Target, a bacterial nucleotidyltransferase: MRWRQRLDNFSNALAQLGAACNQPGYTDLERSGLVQTFEFSFEPAWKTLQDLLFYEGYGAKTPRAAIRQGFESEYLDEEDCETLLDALEKRNLLSHAYRKELALEAETLIRTRYHPALARLHATLEAHRQA

Starting minibinder: SLYSDREIELYHRVMAYLRSVAPAGEEVEEESEEEFERREAAEDVAYALGLAVKNALFNDPPKLKQLIYTIAAAI

Backbone model:
């Protein structure tokens, strides 16, 4: 099934993001790379969710719709749903965060809010795959 | 610093390109099975290259420099 293949991409990207978040410090380029690693985790995360929801009979045609339906289907709690919707809204800003001030702000958001939300979603989807 | 300004610029161009090959999050309606499979294959390659570039960024600076020049030459 396609959503299982997307979950593999999510797992690989998330493992990279987790390792990057655990580093004690960053060069400027590594900080930009952290942002891009987050984006690479975020894309397969919502696409996995979208494909799973389609398999379950829900037509979530946008990333926003997939995230909201993920909350309604209990793959996300309310806080994580709002966190991922915020990340979606900020995606273009984050992709241009190679300036030091913007990259530092993005680093904080990723390490403290976005990565934990993605990790919880991944654990939920992985448990669903194993069921 | 470990990277020149040109290397930093190439890194960002490469990552922006690889992100652009990934789906924007909109489903392509009326896509044939062959068109869907080709798009999925391109997405998988872009994700694999992106992961390789980022792994090199964090773990292998000489490899990063090789990868960003190689990918930039191809785009």
């Amino acid at each position: 099934m396609r959503w299982r293949q997307r979950l593999d991409n999510f797992s690989n990207a998330l493992a990279q993001l987790g390792a990057a978040c655990n580093q004690p410090g960053y060069t400027d380029l590594e900080r930009s790379g952290l942002v891009q690693t987050f984006e690479f985790s975020f894309e397969p995360a919502w696409k996995t969710l979208q494909d799973l929801l389609f398999y379950e009979g829900y037509g979530a045609k946008t990333p926003r719709a997939a995230i909201r339906q993920g909350f309604e289907s209990e793959y996300l709690d309310e806080e994580d749903c709002e966190t991922l919707l915020d990340a979606l809204e900020k995606r273009n800003l984050l992709s241009h965060a190679y300036r030091k001030e913007l990259a530092l702000e993005a680093e904080t958001l990723i390490r403290t809010r976005y990565h934990p939300a993605l990790a919880r979603l991944h654990a939920t989807l992985e448990a669903h795959r194993q069921a | 610093s470990l990277y020149s300004d040109r290397e930093i610029e190439l890194y960002h161009r490469v990552m922006a390109y690889l992100r652009s090959v990934a789906p924007a999050g909109e489903e392509v309606e009326e896509e044939s099975e062959e068109e869907f499979e080709r798009r999925e294959a391109a997405e998988d390659v872009a994700y694999a290259l992106g992961l390789a570039v980022k792994n090199a960024l964090f773990n292998d600076p000489p490899k990063l420099k090789q990868l960003i020049y190689t990918i930039a030459a191809a785009i």

Every structure and binding outcome here comes from computation, and none has been measured.

## Round 1: p.Tyr11His and p.Ala46Phe

Versus the running best, here the starting design, the variant with p.Tyr11His and p.Ala46Phe is predicted to bind about equally well. Binder Tyr11, in helix 1, rests against target Leu29 and Gln36 and hydrogen-bonds to the latter. Histidine keeps only the Leu29 contact, while binder Lys54 picks up a hydrogen bond to target Gln36, which may compensate. In helix 2, binder Ala46 grazes target Phe40, and the larger phenylalanine finds no lasting partner. Neither edit is carried forward.

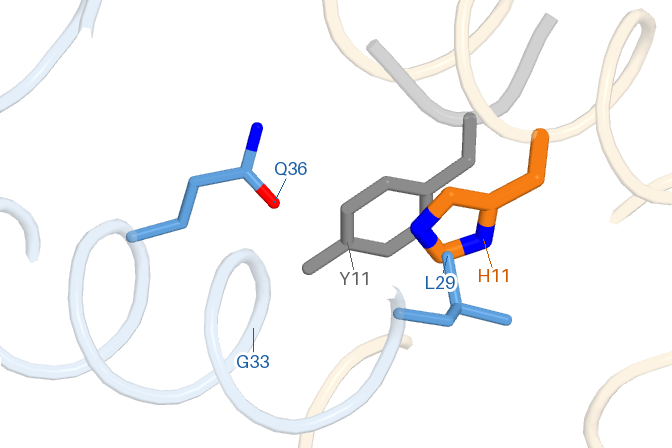
The p.Tyr11His edit, with the old side chain in gray, the new one in orange, and target Leu29, Gly33 and Gln36 in blue. The close-ups each come from a single predicted structure, whose polar contacts are dashed; a bond that most other predictions lack is treated as absent in the text.

## Round 2: p.Ala24Gly

p.Ala24Gly vs. the running best: roughly equivalent in predicted binding. Binder Ala24, in helix 1, only brushes target Trp46 and Arg91, and glycine is similarly marginal beside target Glu43 and Arg91. The methyl group apparently contributes little to the interface. Ala24 stays.

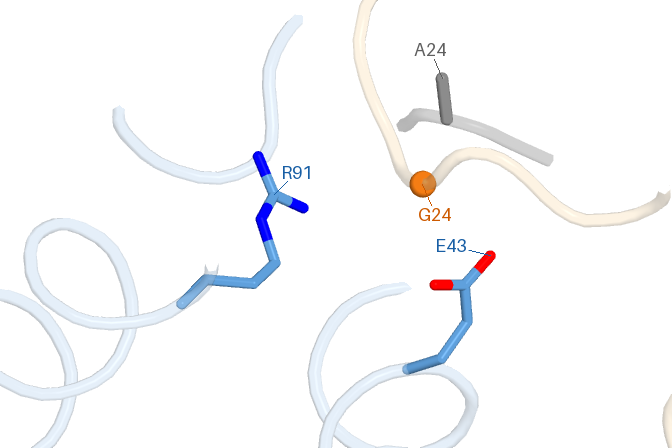
The p.Ala24Gly edit beside target Glu43 and Arg91.

## Round 3: p.Tyr11Ser and p.Asn55Tyr

For binding to the target, p.Tyr11Ser with p.Asn55Tyr is predicted to be highly detrimental. The variant cannot be placed reliably on the target, so its contacts are unknown. Serine is probably too short to reach target Leu29 and Gln36 as binder Tyr11 does. Binder Asn55, in helix 2, only skims target Gln16, but a bulky tyrosine there could also interfere. This round cannot separate the edits, and both are dropped.

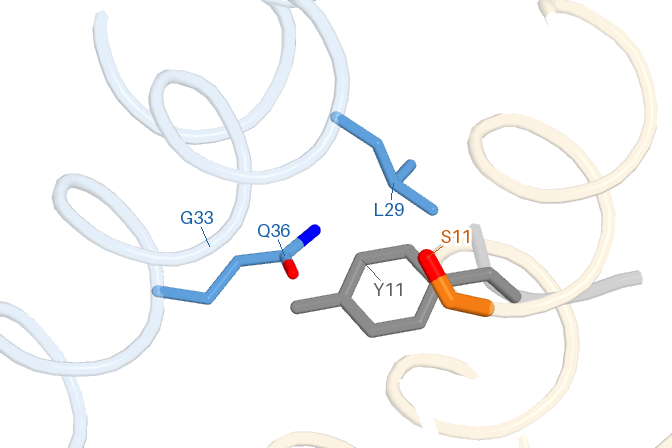
The p.Tyr11Ser edit, with the variant laid onto the earlier design's pose, near target Leu29, Gly33 and Gln36.

## Round 4: p.Pro23Arg

The p.Pro23Arg change seems to help predicted binding greatly. Binder Pro23, in helix 1, lies against target Lys47 and makes a backbone hydrogen bond to it. Arginine instead forms a salt bridge with target Glu43, hydrogen-bonds to target Asn92, and runs along target Glu43 and Arg91. Binder Ala22 takes over the backbone bond to Lys47, and binder Leu18 now meets target Phe40.

A long, positive side chain can reach polar groups that proline cannot. This likely outweighs the like charges now close together: binder Arg23 with target Arg91, and binder Glu26 with target Glu43. The variant becomes the running best.

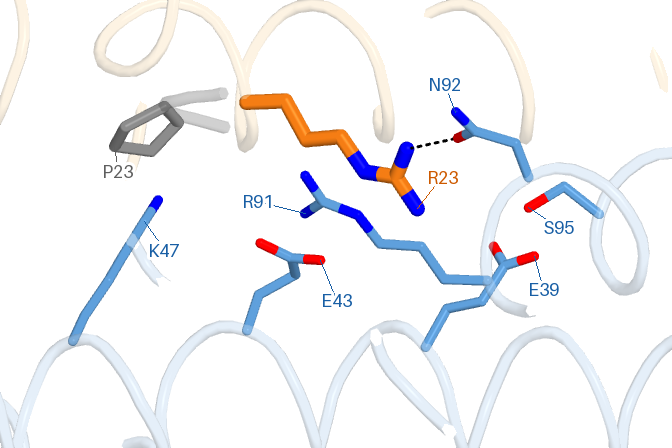
The p.Pro23Arg edit among target Glu43, Lys47, Arg91 and Asn92.

## Round 5: p.Glu26Gln

Versus the running best, the p.Glu26Gln variant is expected to be the weaker binder. Binder Glu26, in helix 1, touches target Trp46 and forms a salt bridge with target Arg91. Glutamine keeps the Trp46 contact and hydrogen-bonds to both Arg91 and target Glu43, but has no charge. The salt bridge appears to be worth more than relief from Glu43's repulsion, although contacts elsewhere also go, including binder Leu18 on target Phe40. Glu26 stays.

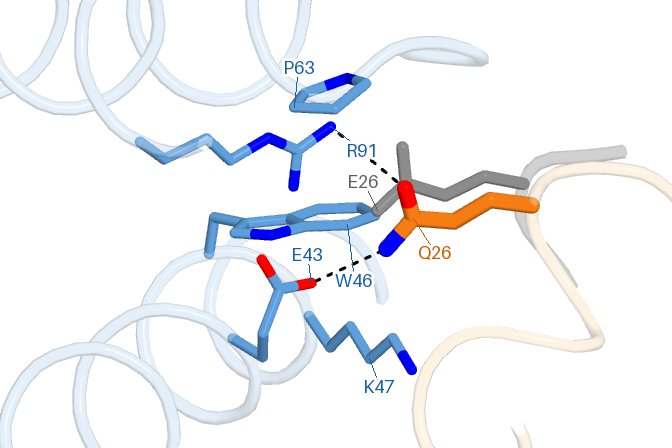
The p.Glu26Gln edit with target Glu43, Trp46 and Arg91.

## Round 6: p.Glu26Arg

p.Glu26Arg vs. the running best: much weaker, as modelled. Reversing the charge gains a salt bridge with target Glu43, but gives up the contact with target Trp46 and puts a positive group beside target Arg91. Binder Arg23 already pairs with Glu43, so another arginine plausibly crowds the patch with positive charge. The edit is dropped.

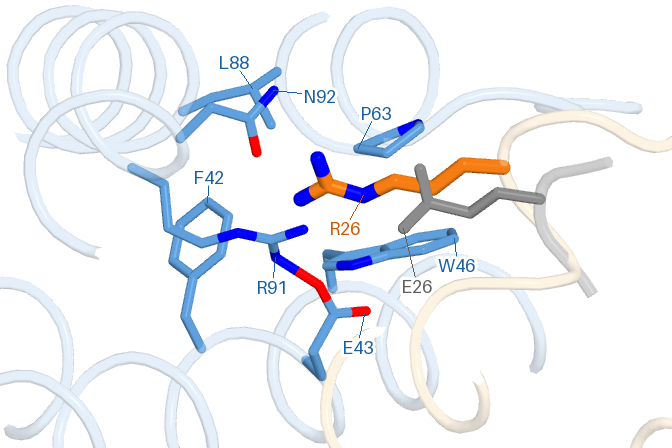
The p.Glu26Arg edit near target Glu43, Trp46, Pro63 and Arg91.

## Round 7: p.Tyr3Met and p.Phe36Glu

For computed binding to the target, p.Tyr3Met with p.Phe36Glu is strongly detrimental. Binder Tyr3, in a loop, sits against target Leu29, which methionine hardly reaches. Binder Phe36, in helix 2, lies along target Arg2, and glutamate replaces that packing with a salt bridge. An ion pair that competes with water may not repay the lost aromatic surface, but either edit could be responsible. Neither is kept.

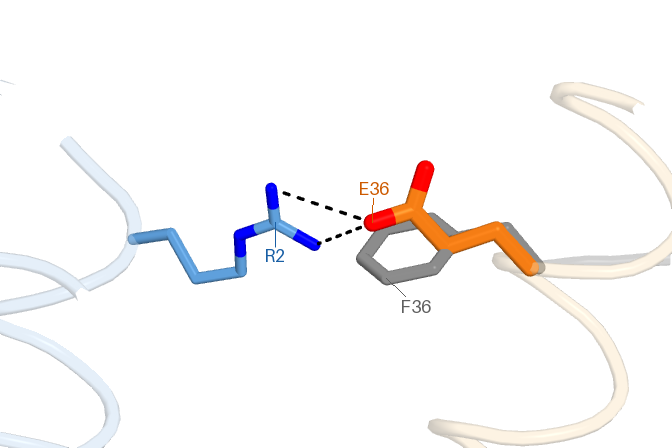
The p.Phe36Glu edit beside target Arg2.

## Round 8: p.Phe58Val

The p.Phe58Val change seems to hurt predicted binding badly. Binder Phe58, in helix 2, nestles among target Ala20, Gln23, Tyr26, Glu30 and Gly33, where the small alanine and glycine presumably leave room for a ring. The valine variant has no dependable bound arrangement, which suggests that the ring is an anchor that a short, branched side chain cannot replace. Phe58 stays.

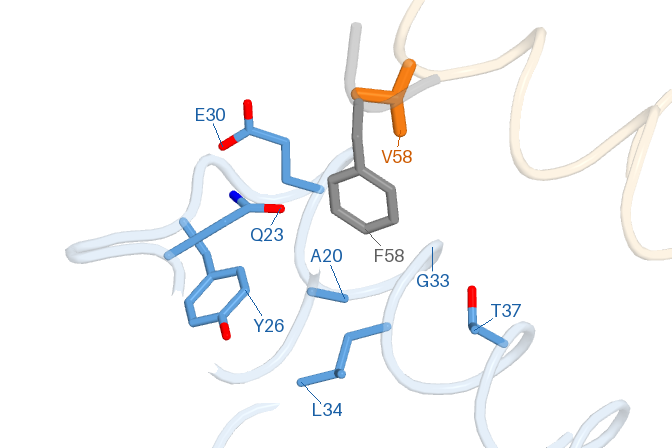
The p.Phe58Val edit among target Ala20, Gln23, Tyr26, Glu30 and Gly33.

## Round 9: p.Leu51Asn

Versus the running best, the p.Leu51Asn variant is predicted to be the weaker binder. Binder Leu51, in helix 2, covers target Asn12, Ala13 and Gln16 and makes a backbone hydrogen bond to Gln16. Asparagine retains only the Gln16 interactions, and binder Lys54 comes away from target Phe40. This stretch of target helix seems to suit leucine's nonpolar surface better than an amide. The edit is dropped.

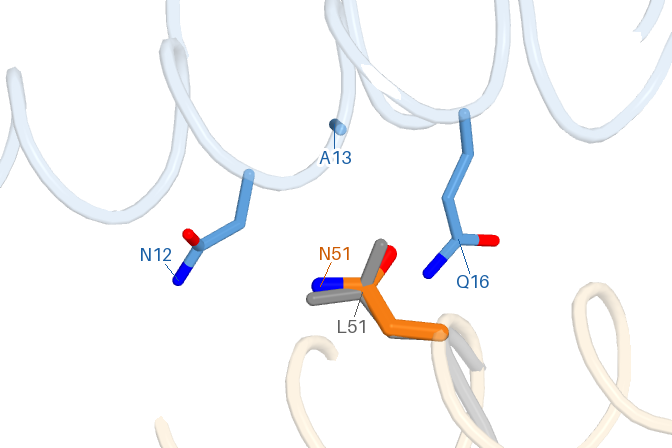
The p.Leu51Asn edit against target Asn12, Ala13 and Gln16.

## Round 10: p.Tyr11Ser

p.Tyr11Ser alone vs. the running best: far weaker in the prediction. Serine makes no persistent contact, losing binder Tyr11's packing against target Leu29 and Gln36 along with its hydrogen bond. Histidine, which keeps the Leu29 contact, is tolerated in the paired edit of round 1, so a ring that reaches Leu29 may matter more than the bond to Gln36. Tyr11 stays.

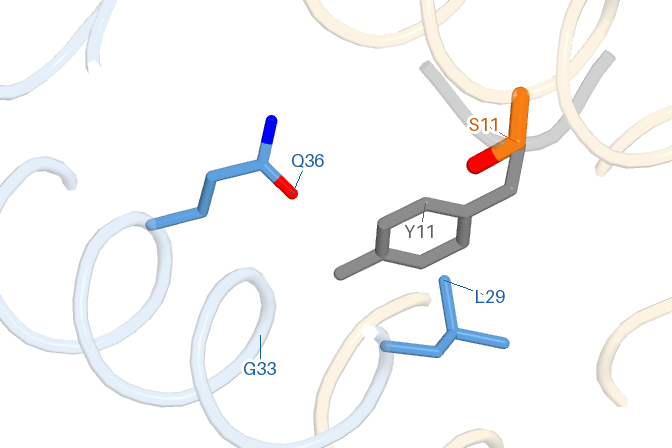
The p.Tyr11Ser edit with target Leu29, Gly33 and Gln36.

## Round 11: p.Arg23His

For binding to the target, p.Arg23His is expected to be very detrimental. Histidine still touches target Glu43 but loses the salt bridge to it, as well as the hydrogen bond to target Asn92 and the packing against target Arg91. It is shorter than arginine and mostly uncharged, so, like proline, it probably lacks the reach and charge this site rewards. Arg23 stays.

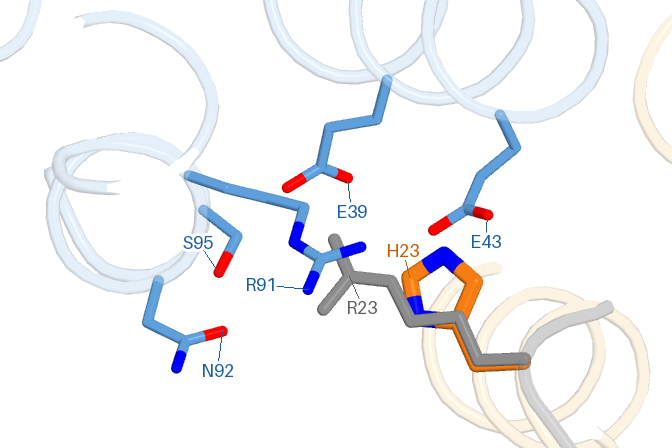
The p.Arg23His edit near target Glu43, Arg91 and Asn92.

## Round 12: p.Leu64Phe

The p.Leu64Phe change seems to hurt modelled binding severely. Binder Leu64, in helix 3, scarcely meets target Leu29, and phenylalanine holds no stable contact, so the direct contacts do not explain the drop. The ring may shift the binder's own helices, since binder Tyr11 stops packing against target Gln36 and binder Glu40 loses its salt bridge with target Arg2. The edit is dropped.

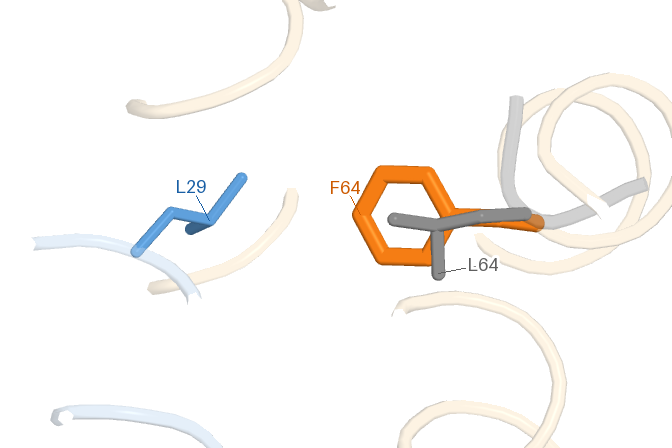
The p.Leu64Phe edit and target Leu29.

## Round 13: p.Arg19His and p.Glu26Tyr

Versus the running best, the variant with p.Arg19His and p.Glu26Tyr is predicted to bind much more weakly. In helix 1, binder Arg19 pairs with target Glu39, and binder Glu26 with target Arg91. The new His19 instead leans on target Glu39 and Phe40. The new Tyr26 lies against target Glu43, Trp46 and Arg91, hydrogen-bonding to Glu43 and Trp46. Neutral contacts apparently do not replace the salt bridges, though each edit's share is unknown. Neither is kept.

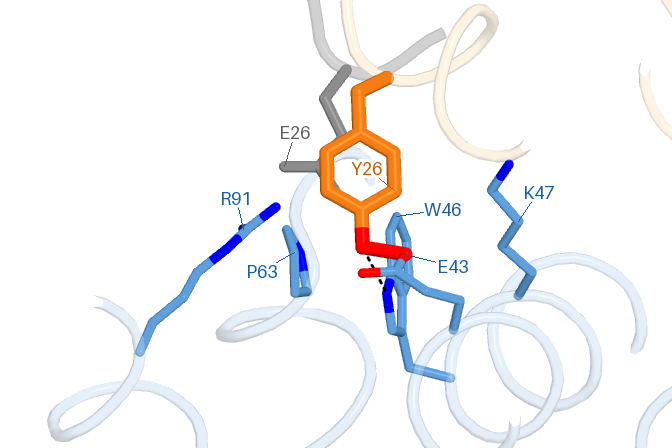
The p.Glu26Tyr edit among target Glu43, Trp46 and Arg91.

## Round 14: p.Leu51Pro

p.Leu51Pro vs. the running best: much weaker, as computed. No trustworthy complex emerges to compare with binder Leu51's contacts on target Asn12, Ala13 and Gln16. Proline lacks the backbone NH that helical hydrogen bonding needs, so it likely distorts helix 2, which also carries binder Phe58. Leu51 stays.

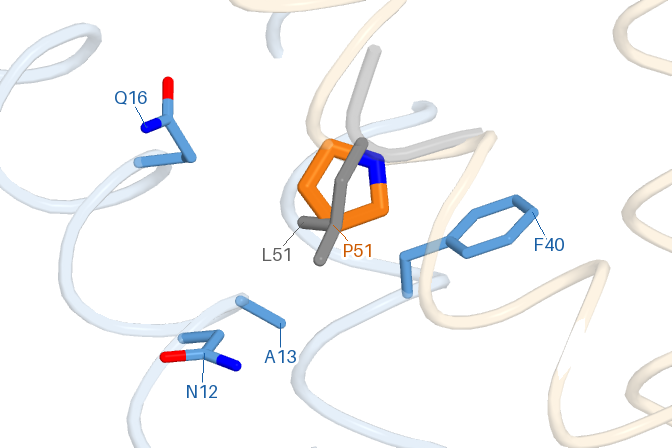
The p.Leu51Pro edit with target Asn12, Ala13, Gln16 and Phe40.

## Round 15: p.Met15Asn and p.Tyr47Leu

For binding to the target, p.Met15Asn with p.Tyr47Leu is predicted to be highly beneficial. Binder Met15, in helix 1, touches target Gln36 and Phe40. Asparagine leaves Phe40 but stays against Gln36 and adds a hydrogen bond to it. Binder Tyr47, in helix 2, rests on target Phe40, Glu43 and Pro44 and hydrogen-bonds to target Lys47. Leucine keeps that packing and lies against Lys47 without the bond.

New salt bridges join binder Arg23 to target Glu39 and binder Asp44 to target Arg6, although binder Glu26 leaves target Trp46 and binder Leu51 leaves target Asn12. The smaller side chains may let the helices settle more favorably, but neither edit can be credited alone. Both join Arg23 in the running best.

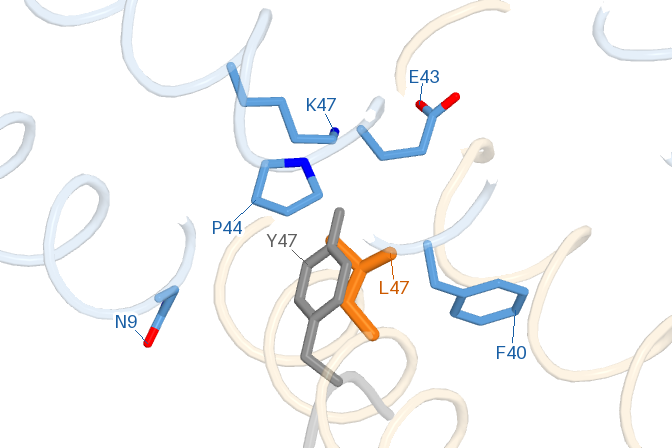
The p.Tyr47Leu edit against target Phe40, Glu43, Pro44 and Lys47.

## Round 16: p.Lys54Asn

The p.Lys54Asn change seems to help predicted binding. Binder Lys54, in helix 2, stretches across target Gln36 and Phe40, whereas asparagine touches only Gln36. Binder Arg19 now contacts Phe40 and hydrogen-bonds to Gln36. Binder Tyr11 and Asn15 give up their bonds to Gln36, and Tyr11 bonds to the backbone of target Gly33 instead. The gain may come from this rearrangement, with a shorter, neutral side chain making room for Arg19. The edit is kept.

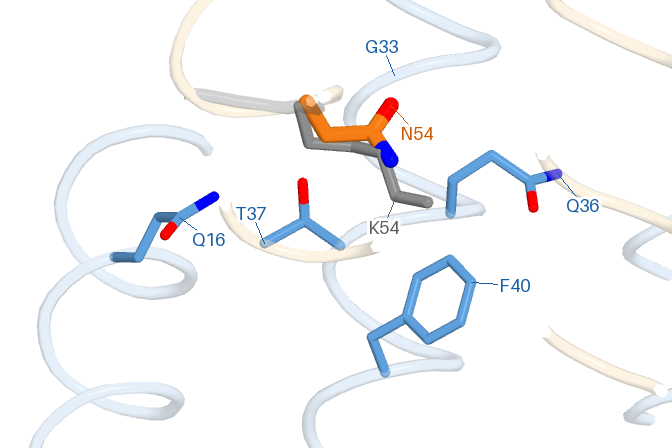
The p.Lys54Asn edit near target Gly33, Gln36 and Phe40.

## The best design and what the target favors

The top-ranked design carries p.Met15Asn, p.Pro23Arg, p.Tyr47Leu and p.Lys54Asn, and is predicted to bind far better than the start.

Its sequence: SLYSDREIELYHRVNAYLRSVARAGEEVEEESEEEFERREAAEDVALALGLAVNNALFNDPPKLKQLIYTIAAAI

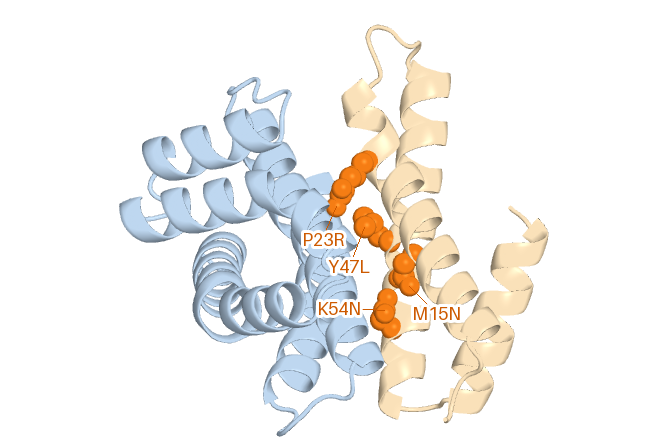
The whole final complex, with the target in pale blue, the binder in pale orange, and the side chains that differ from the start as orange spheres.

The predictions favor aromatic rings at binder position 58, beside target Ala20 and Gly33, and at position 11, against target Leu29. They also favor leucine at binder position 51, over target Ala13 and Gln16. At the target's charged patch, the preferred binder residues are a long, positive Arg23 for target Glu39 and Glu43 and a negative Glu26 for target Arg91. Around target Gln36 and Phe40, more compact binder side chains do better: Asn54, and Asn15 with Leu47 as a pair. The case for keeping binder Tyr3, Arg19 and Phe36 rests only on paired edits.

The predictions disfavor small replacements for the binder's rings at 11 and 58, loss of charge at 23 or 26, asparagine or proline at 51, and a bulky ring at 64, even though that position lies at the very edge of the interface.